User: My target is a DUF4180 domain-containing protein from Ensifer, possibly just one domain of it: MEQLVEIGNTRVLRCADEGGLLRVAGDANDFLGDAWAHSADMLAIPVTRLGPDFLNLSTRVAGEVFQKFVNYRMKCAIVGDISGALESSKALGDFVRETNKGNALWFVHDFDALRLKLASAA

The starting design is a 79-residue minibinder: GLISEEEARAGLQELARLEDPDLVWSLFLSLYRELGNPEAMKRVISDLLRNGEVKNKHIRWTFYEMAQYAEDEEAAAAQ

Modelled complex:
Amino acid sequence: MEQLVEIGNTRVLRCADEGGLLRVAGDANDFLGDAWAHSADMLAIPVTRLGPDFLNLSTRVAGEVFQKFVNYRMKCAIVGDISGALESSKALGDFVRETNKGNALWFVHDFDALRLKLASAA
Amino acid sequence: GLISEEEARAGLQELARLEDPDLVWSLFLSLYRELGNPEAMKRVISDLLRNGEVKNKHIRWTFYEMAQYAEDEEAAAAQ
Repeated sequence: MEQLVEIGNTRVLRCADEGGLLRVAGDANDFLGDAWAHSADMLAIPVTRLGPDFLNLSTRVAGEVFQKFVNYRMKCAIVGDISGALESSKALGDFVRETNKGNALWFVHDFDALRLKLASAA
Repeated sequence: GLISEEEARAGLQELARLEDPDLVWSLFLSLYRELGNPEAMKRVISDLLRNGEVKNKHIRWTFYEMAQYAEDEEAAAAQ
């Protein structure tokens, strides 16, 4: 069950663990629609909602999804353990480290880590 | 390959100045085919990202996609 959570000045839609997957860029529209229905500033998307090609950057699925979120001014956090994907890709690791330094797109291990990151940014 | 690592680097530096990720991806695939060396391509891409030569955010994301592509090709060649 999805839940709107306010952390500091950010309204975060915590997406449900089960539901439609982000398999292609078009799937982002459902997530954006849900965010707009709750007046959310940020989507927190569990790793269980990612399609099998999402974390392989060479498929360009993640890049296209993230570009759509940026175009619609929706911040995004991917929540969960991605250590398996990180073991097989240095490029993914470098990407994650860079984007975590910004404020638009984050990878965090769990929702508590997201709370901390948003609290320290405020 | 048909081009040297130096020529591939120069080509990638030109791509880093573009603003269209799809065009960058297409031209990257051509450069990669001409260089024919996944490890060298991966190294050059990593150098440009590290040195701050890719300034546009969406082009930097494309460069990470390119790096992953080269990693995948290197792994496939090792099998």

How does it sit?

Advisor: Every structure and outcome here reflects a prediction model's view of the interface, and none is a lab measurement.

The binder leans mainly on helix 4. Its W61 and Y64 share the target's F95, with W61 also reaching the target's F66. Further along, binder Q68 and E71 hydrogen-bond to target S89. Binder D22, from helix 2, and E65 form salt bridges with target R60, while the binder's own R60 pairs with target E98.

User: The first step changes the binder with R33->E, in helix 2, and K57->L, in helix 4. What happens?

Advisor: Neither old residue has a steady target contact. The pair is predicted to strengthen binding and becomes the baseline. The pose shifts, and binder L57 settles against target F66, Q67 and F95, while E33 stays clear. Leucine plausibly suits that aromatic patch better than charged lysine, though the changes are not separated.

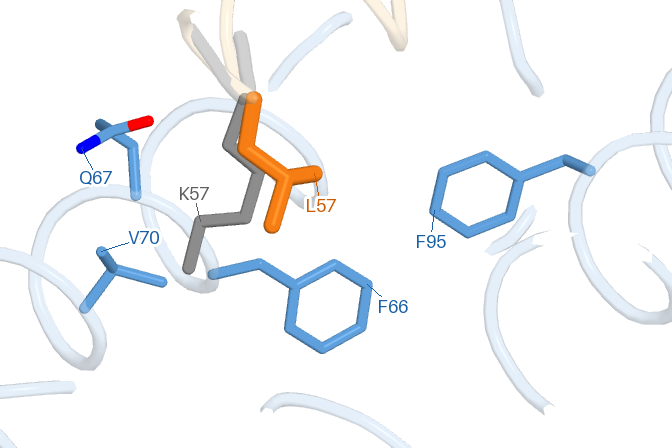
K57->L near target F66, Q67 and F95, with the old binder laid onto the new pose, the old side chain gray, the new one orange and target residues blue. Each close-up shows one of several predicted models, with close polar atoms joined by dashes; some don't hold up in repeat predictions, and the text doesn't count them.

User: What about P21->A, Y64->M, A67->F and Q68->N together?

Advisor: Binder P21 grazes target R60, and A67 has no steady partner. Y64 rests on target L57, D94 and F95, and Q68 bonds to target S89 and the nearby backbone. This is a large predicted loss, leaving no reliable pose. Altering two interface residues may be responsible, but no single change can be blamed.

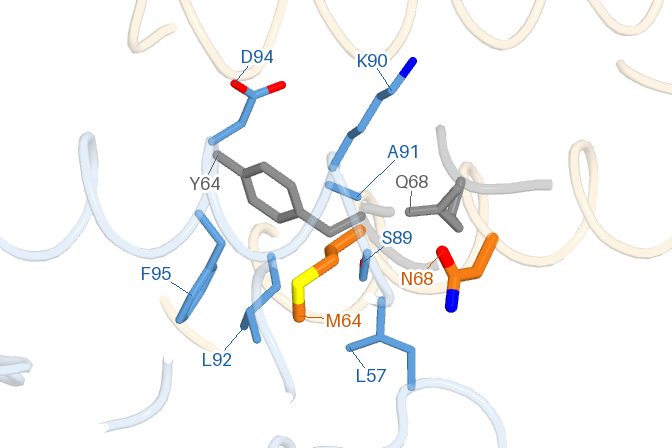
Y64->M and Q68->N among target L57, S89, D94 and F95.

User: And L57->F in the binder?

Advisor: The leucine lies against target F66, Q67 and F95. Phenylalanine is predicted to boost binding, so it is carried forward. The ring keeps those partners and adds target V70 and L105, probably filling the hydrophobic patch more fully in this pose.

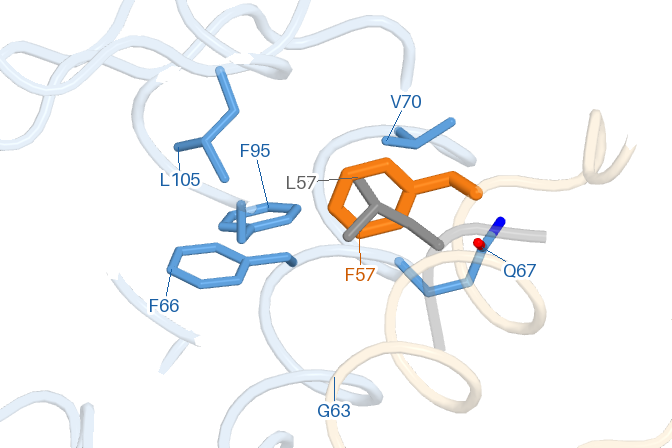
L57->F beside target F66, V70, F95 and L105.

User: Next door, what does H58->Y do?

Advisor: Binder H58 touches target G63, E64 and Q67. The change is predicted to weaken binding and is dropped. Tyrosine gains a hydrogen bond to target N71, but binder F57 comes off target F66, F95 and L105. Here the new bond seems not to repay the lost packing.

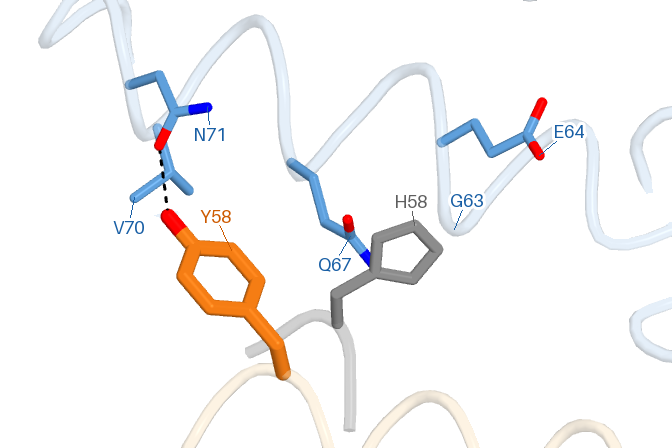
H58->Y with target G63, E64, Q67 and N71.

User: Suppose W25->Y, F57->R, W61->K and D72->N come together.

Advisor: Binder W25 lies on target R60, F57 and W61 cover the patch around target F66 and F95, and D72 bonds to target S58. The set is predicted to diminish binding sharply, and no dependable pose emerges. Two positive charges at a hydrophobic patch could explain it, though neither is isolated.

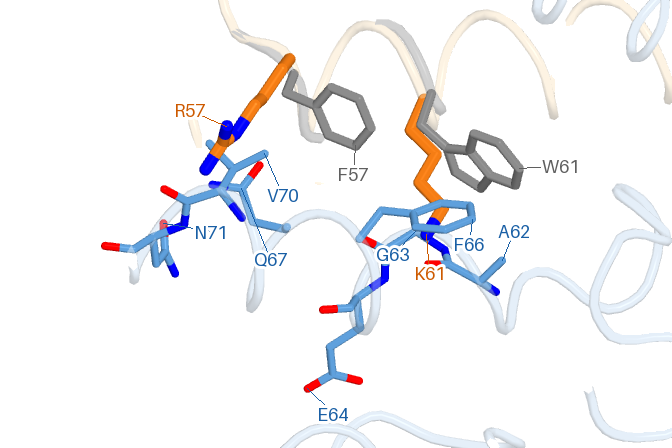
F57->R and W61->K near target F66, Q67 and V70, with the variant laid onto the earlier pose.

User: How about F63->I?

Advisor: Binder F63 is in helix 4 but has no steady target contact. Predicted binding is essentially unchanged, and the baseline stays. Isoleucine makes no lasting contact either, which probably explains the indifference.

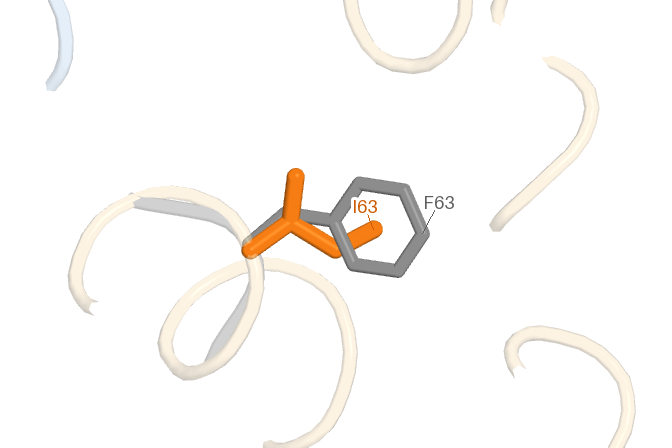
F63->I, with no target residue close enough to draw.

User: What follows from Y64->W with D72->L?

Advisor: Binder Y64 sits on target D94 and F95, and D72 bonds to target S58. A large predicted loss follows. Tryptophan touches more, adding target L57, A91 and E98, but leucine cannot make the bond to S58, and binder W61 leaves target F66. Either change could be the cause.

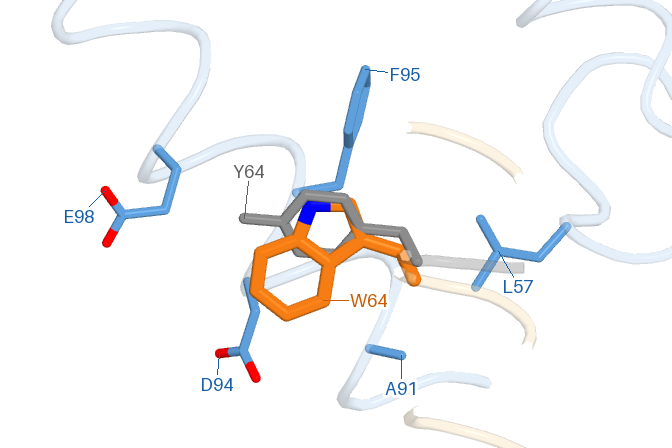
Y64->W against target L57, A91, D94, F95 and E98.

User: Now take L35->F, H58->Y, Y69->F and D72->E.

Advisor: Binder L35, in helix 2, and Y69 currently have no steady partners. H58 meets target G63, E64 and Q67, and D72 bonds to target S58. Together they give a predicted gain, and all four enter the baseline.

The pose shifts. Binder Y58 bonds to target N71, the longer E72 bonds to both target N56 and S58, F69 brushes S58, and F35 stays clear. Binder R60 regains its salt bridge with target E98, while F57 keeps only target V70. Since H58->Y alone was a predicted loss, its value apparently depends on its companions.

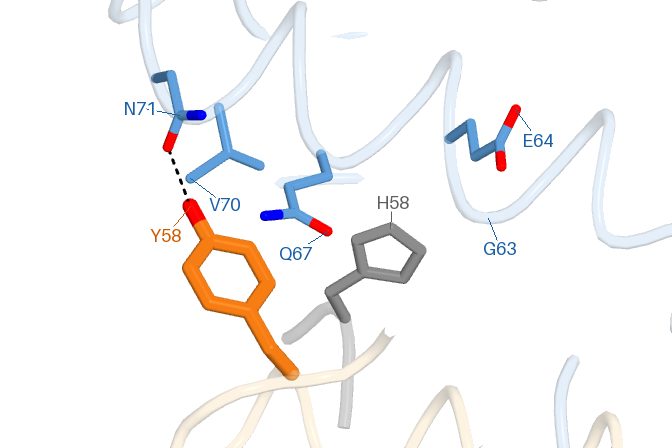
H58->Y near target Q67, V70 and N71.

User: What if F57->I accompanies Y64->E?

Advisor: Binder F57 touches target V70, while Y64 lies along target D94, F95 and E98, hydrogen-bonding to E98. The pair is predicted to weaken binding severely, with no trustworthy pose. Glutamate would bring negative charge beside two target acids, a plausible cause, although isoleucine may contribute.

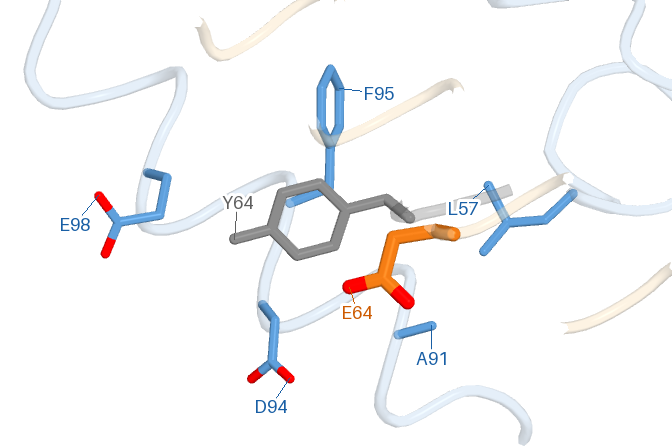
Y64->E beside target D94, F95 and E98.

User: Does E19->D matter?

Advisor: Binder E19 is a loop residue without a steady target partner. The prediction is about level, so the change is not kept. Aspartate preserves the charge and likewise stays off the target.

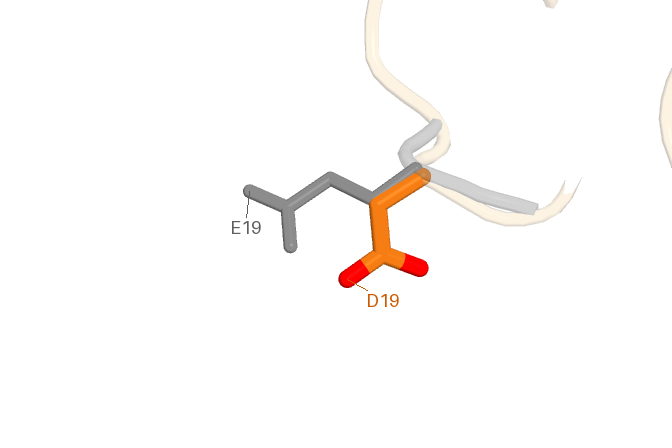
E19->D, with no target residue within drawing range.

User: What about W61->K alone?

Advisor: Binder W61 rests on target F66 and F95. Predicted binding holds about steady, and the baseline keeps tryptophan. Lysine lies along target G63 and Q67 and hydrogen-bonds to Q67, though it nears the like-charged target R60. The new contacts may offset the lost ones, so this change alone seems an unlikely explanation for the earlier failure that included it.

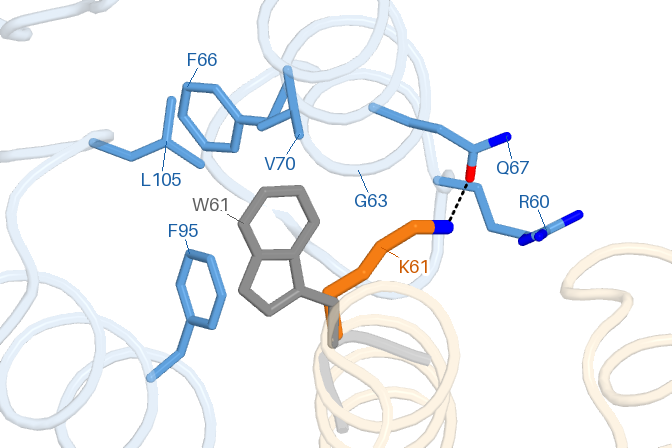
W61->K among target R60, G63, F66, Q67 and F95.

User: And Y58->P with Q68->N?

Advisor: Binder Y58 touches target Q67 and V70 and bonds to N71. Q68 nestles among target N56, L57 and S89, bonding to N56 and the L57 backbone. These changes are predicted to diminish binding greatly. Proline retains only target Q67 and may strain helix 4. The shorter asparagine bonds to target S58 and S89 instead, and binder E72 loses target N56. Both changes could contribute.

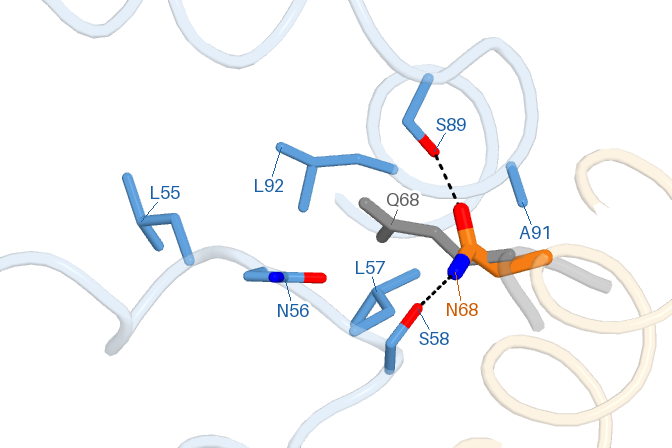
Q68->N near target N56, L57, S58 and S89.

User: What does E71->K do?

Advisor: Binder E71 hydrogen-bonds to target S89 and the backbone of K90 and A91. Reversing its charge brings a large predicted loss, and the model finds no convincing pose. Glutamate can accept hydrogen bonds from backbone amides, whereas lysine cannot and may also be repelled by target K90.

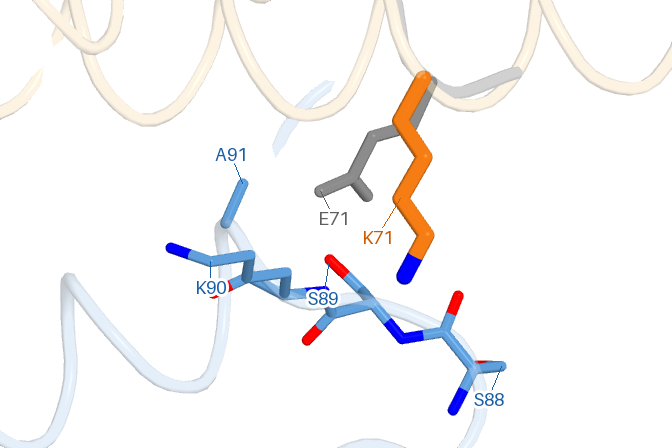
E71->K by target S89, K90 and A91, with the variant laid onto the earlier pose.

User: How does P21->H fare?

Advisor: Binder P21, in helix 2, only skims target R60 and Q67. Histidine is predicted to weaken binding substantially. It bonds to target R60 and touches G63, but binder Y58, Y64 and Q68 lose their bonds to target N71, E98 and N56, respectively. The larger side chain may nudge helix 4 out of place.

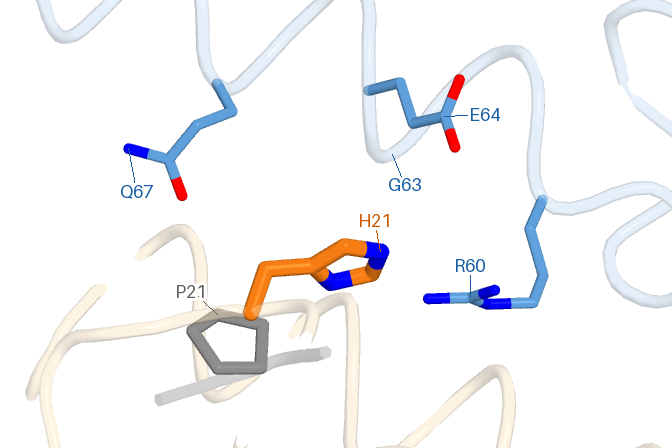
P21->H near target R60, G63 and Q67.

User: What about F57->L in the binder now?

Advisor: The phenylalanine touches just target V70. Returning to leucine is predicted to boost binding, making this the baseline. Leucine has no steady target contact, so the contacts do not explain the gain. The ring's earlier advantage may have belonged to the earlier pose.

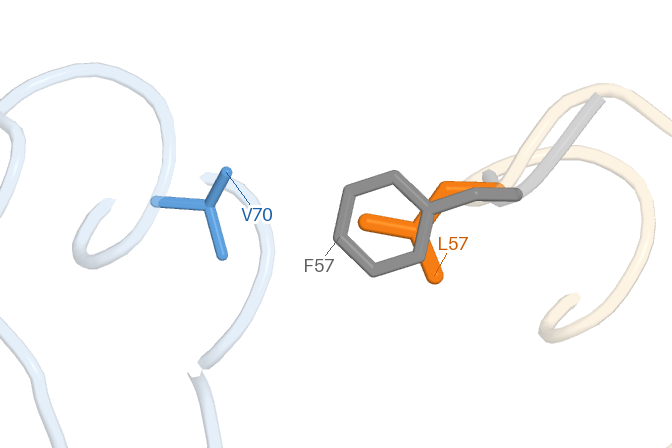
F57->L beside target V70.

User: And Y58->F?

Advisor: Binder Y58 lies against target Q67, V70 and N71, hydrogen-bonding to N71. Removing its hydroxyl gives a large predicted loss. The pose shifts, and the ring moves to target R60, G63 and E64 while keeping Q67. The bond to N71 probably helps hold this baseline's arrangement.

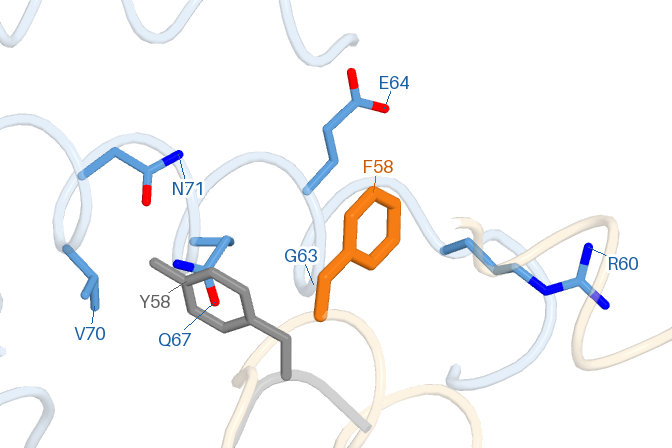
Y58->F among target R60, G63, E64, Q67 and N71.

User: What happens with the binder's N56->P?

Advisor: This asparagine, in the loop before helix 4, has no steady target contact. The change is predicted to diminish binding. Proline has no steady contact either, but binder Y58 loses its bond to target N71 and W25 leaves target S58. A stiffer loop may reposition the helix.

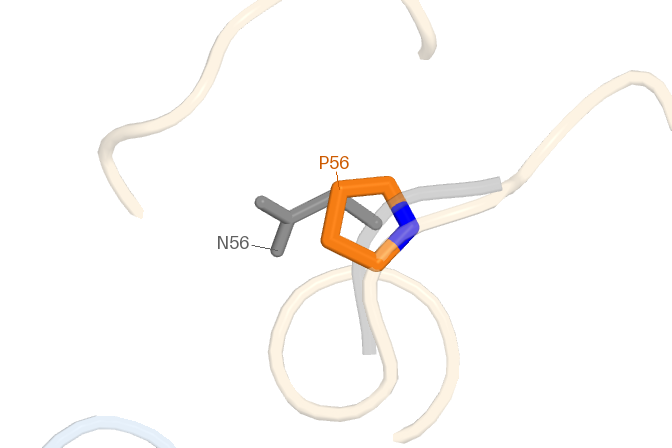
N56->P, with the old binder laid onto the new pose and no target residue near enough to draw.

User: What about D22->K with the binder's R60->H?

Advisor: Binder D22 forms a salt bridge with target R60, though it sits near the like-charged target E64. Binder R60 pairs with target E98. The result is a predicted loss. Both replacements barely reach the target, and binder Y64 also lets go of target E98. Losing the salt bridges is the likely cause, with their shares unresolved.

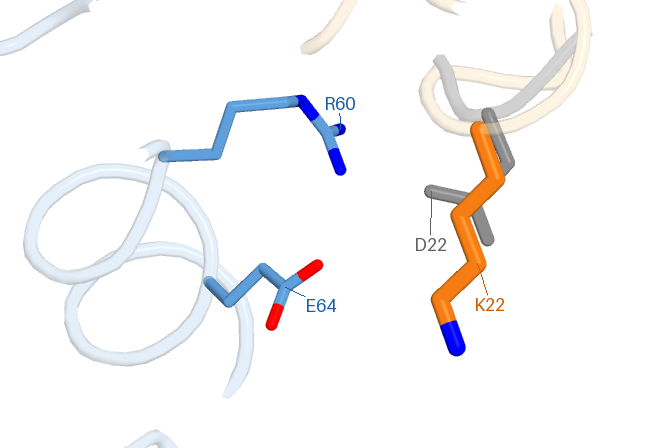
D22->K near target R60 and E64.

User: Which design comes out best overall?

Advisor: The baseline reached with F57->L. It carries R33->E, L35->F, K57->L, H58->Y, Y69->F and D72->E, and is predicted to bind far more strongly than the start, with a confidently modelled interface.

Its sequence is: GLISEEEARAGLQELARLEDPDLVWSLFLSLYEEFGNPEAMKRVISDLLRNGEVKNLYIRWTFYEMAQFAEEEEAAAAQ

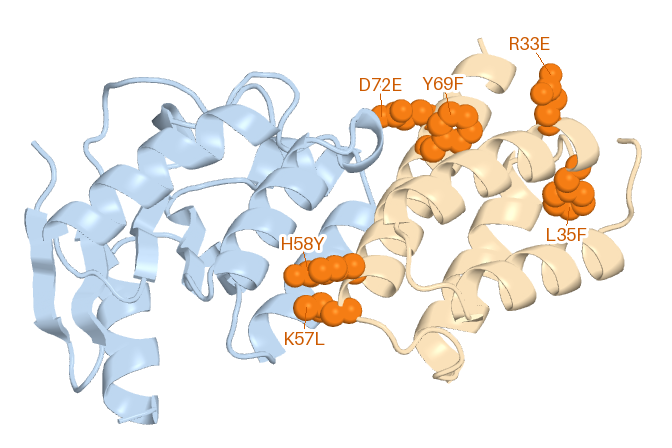
The final complex, with the target pale blue, the binder pale orange and side chains that differ from the start as orange spheres.

User: So what does this target want from a binder?

Advisor: The predictions favor a helix with an aromatic middle and polar anchors on either side. Single changes best support binder E71, accepting hydrogen bonds around target S89 to A91, and, in the final pose, Y58, whose hydroxyl reaches target N71.

Grouped changes suggest keeping binder Y64 over target F95 and E98, Q68 and E72 along target N56 to S58, and charges complementary to target R60 and E98. Binder W61 covers target F66 and F95, though lysine is tolerated there. Binder position 57 favors a hydrophobic residue, with the preferred size depending on the pose.

The predictions argue against positive charge at binder position 71, histidine at 21, proline at 56 and, less certainly, an acid at 64. They also caution against accepting a new contact at the cost of established hydrogen bonds.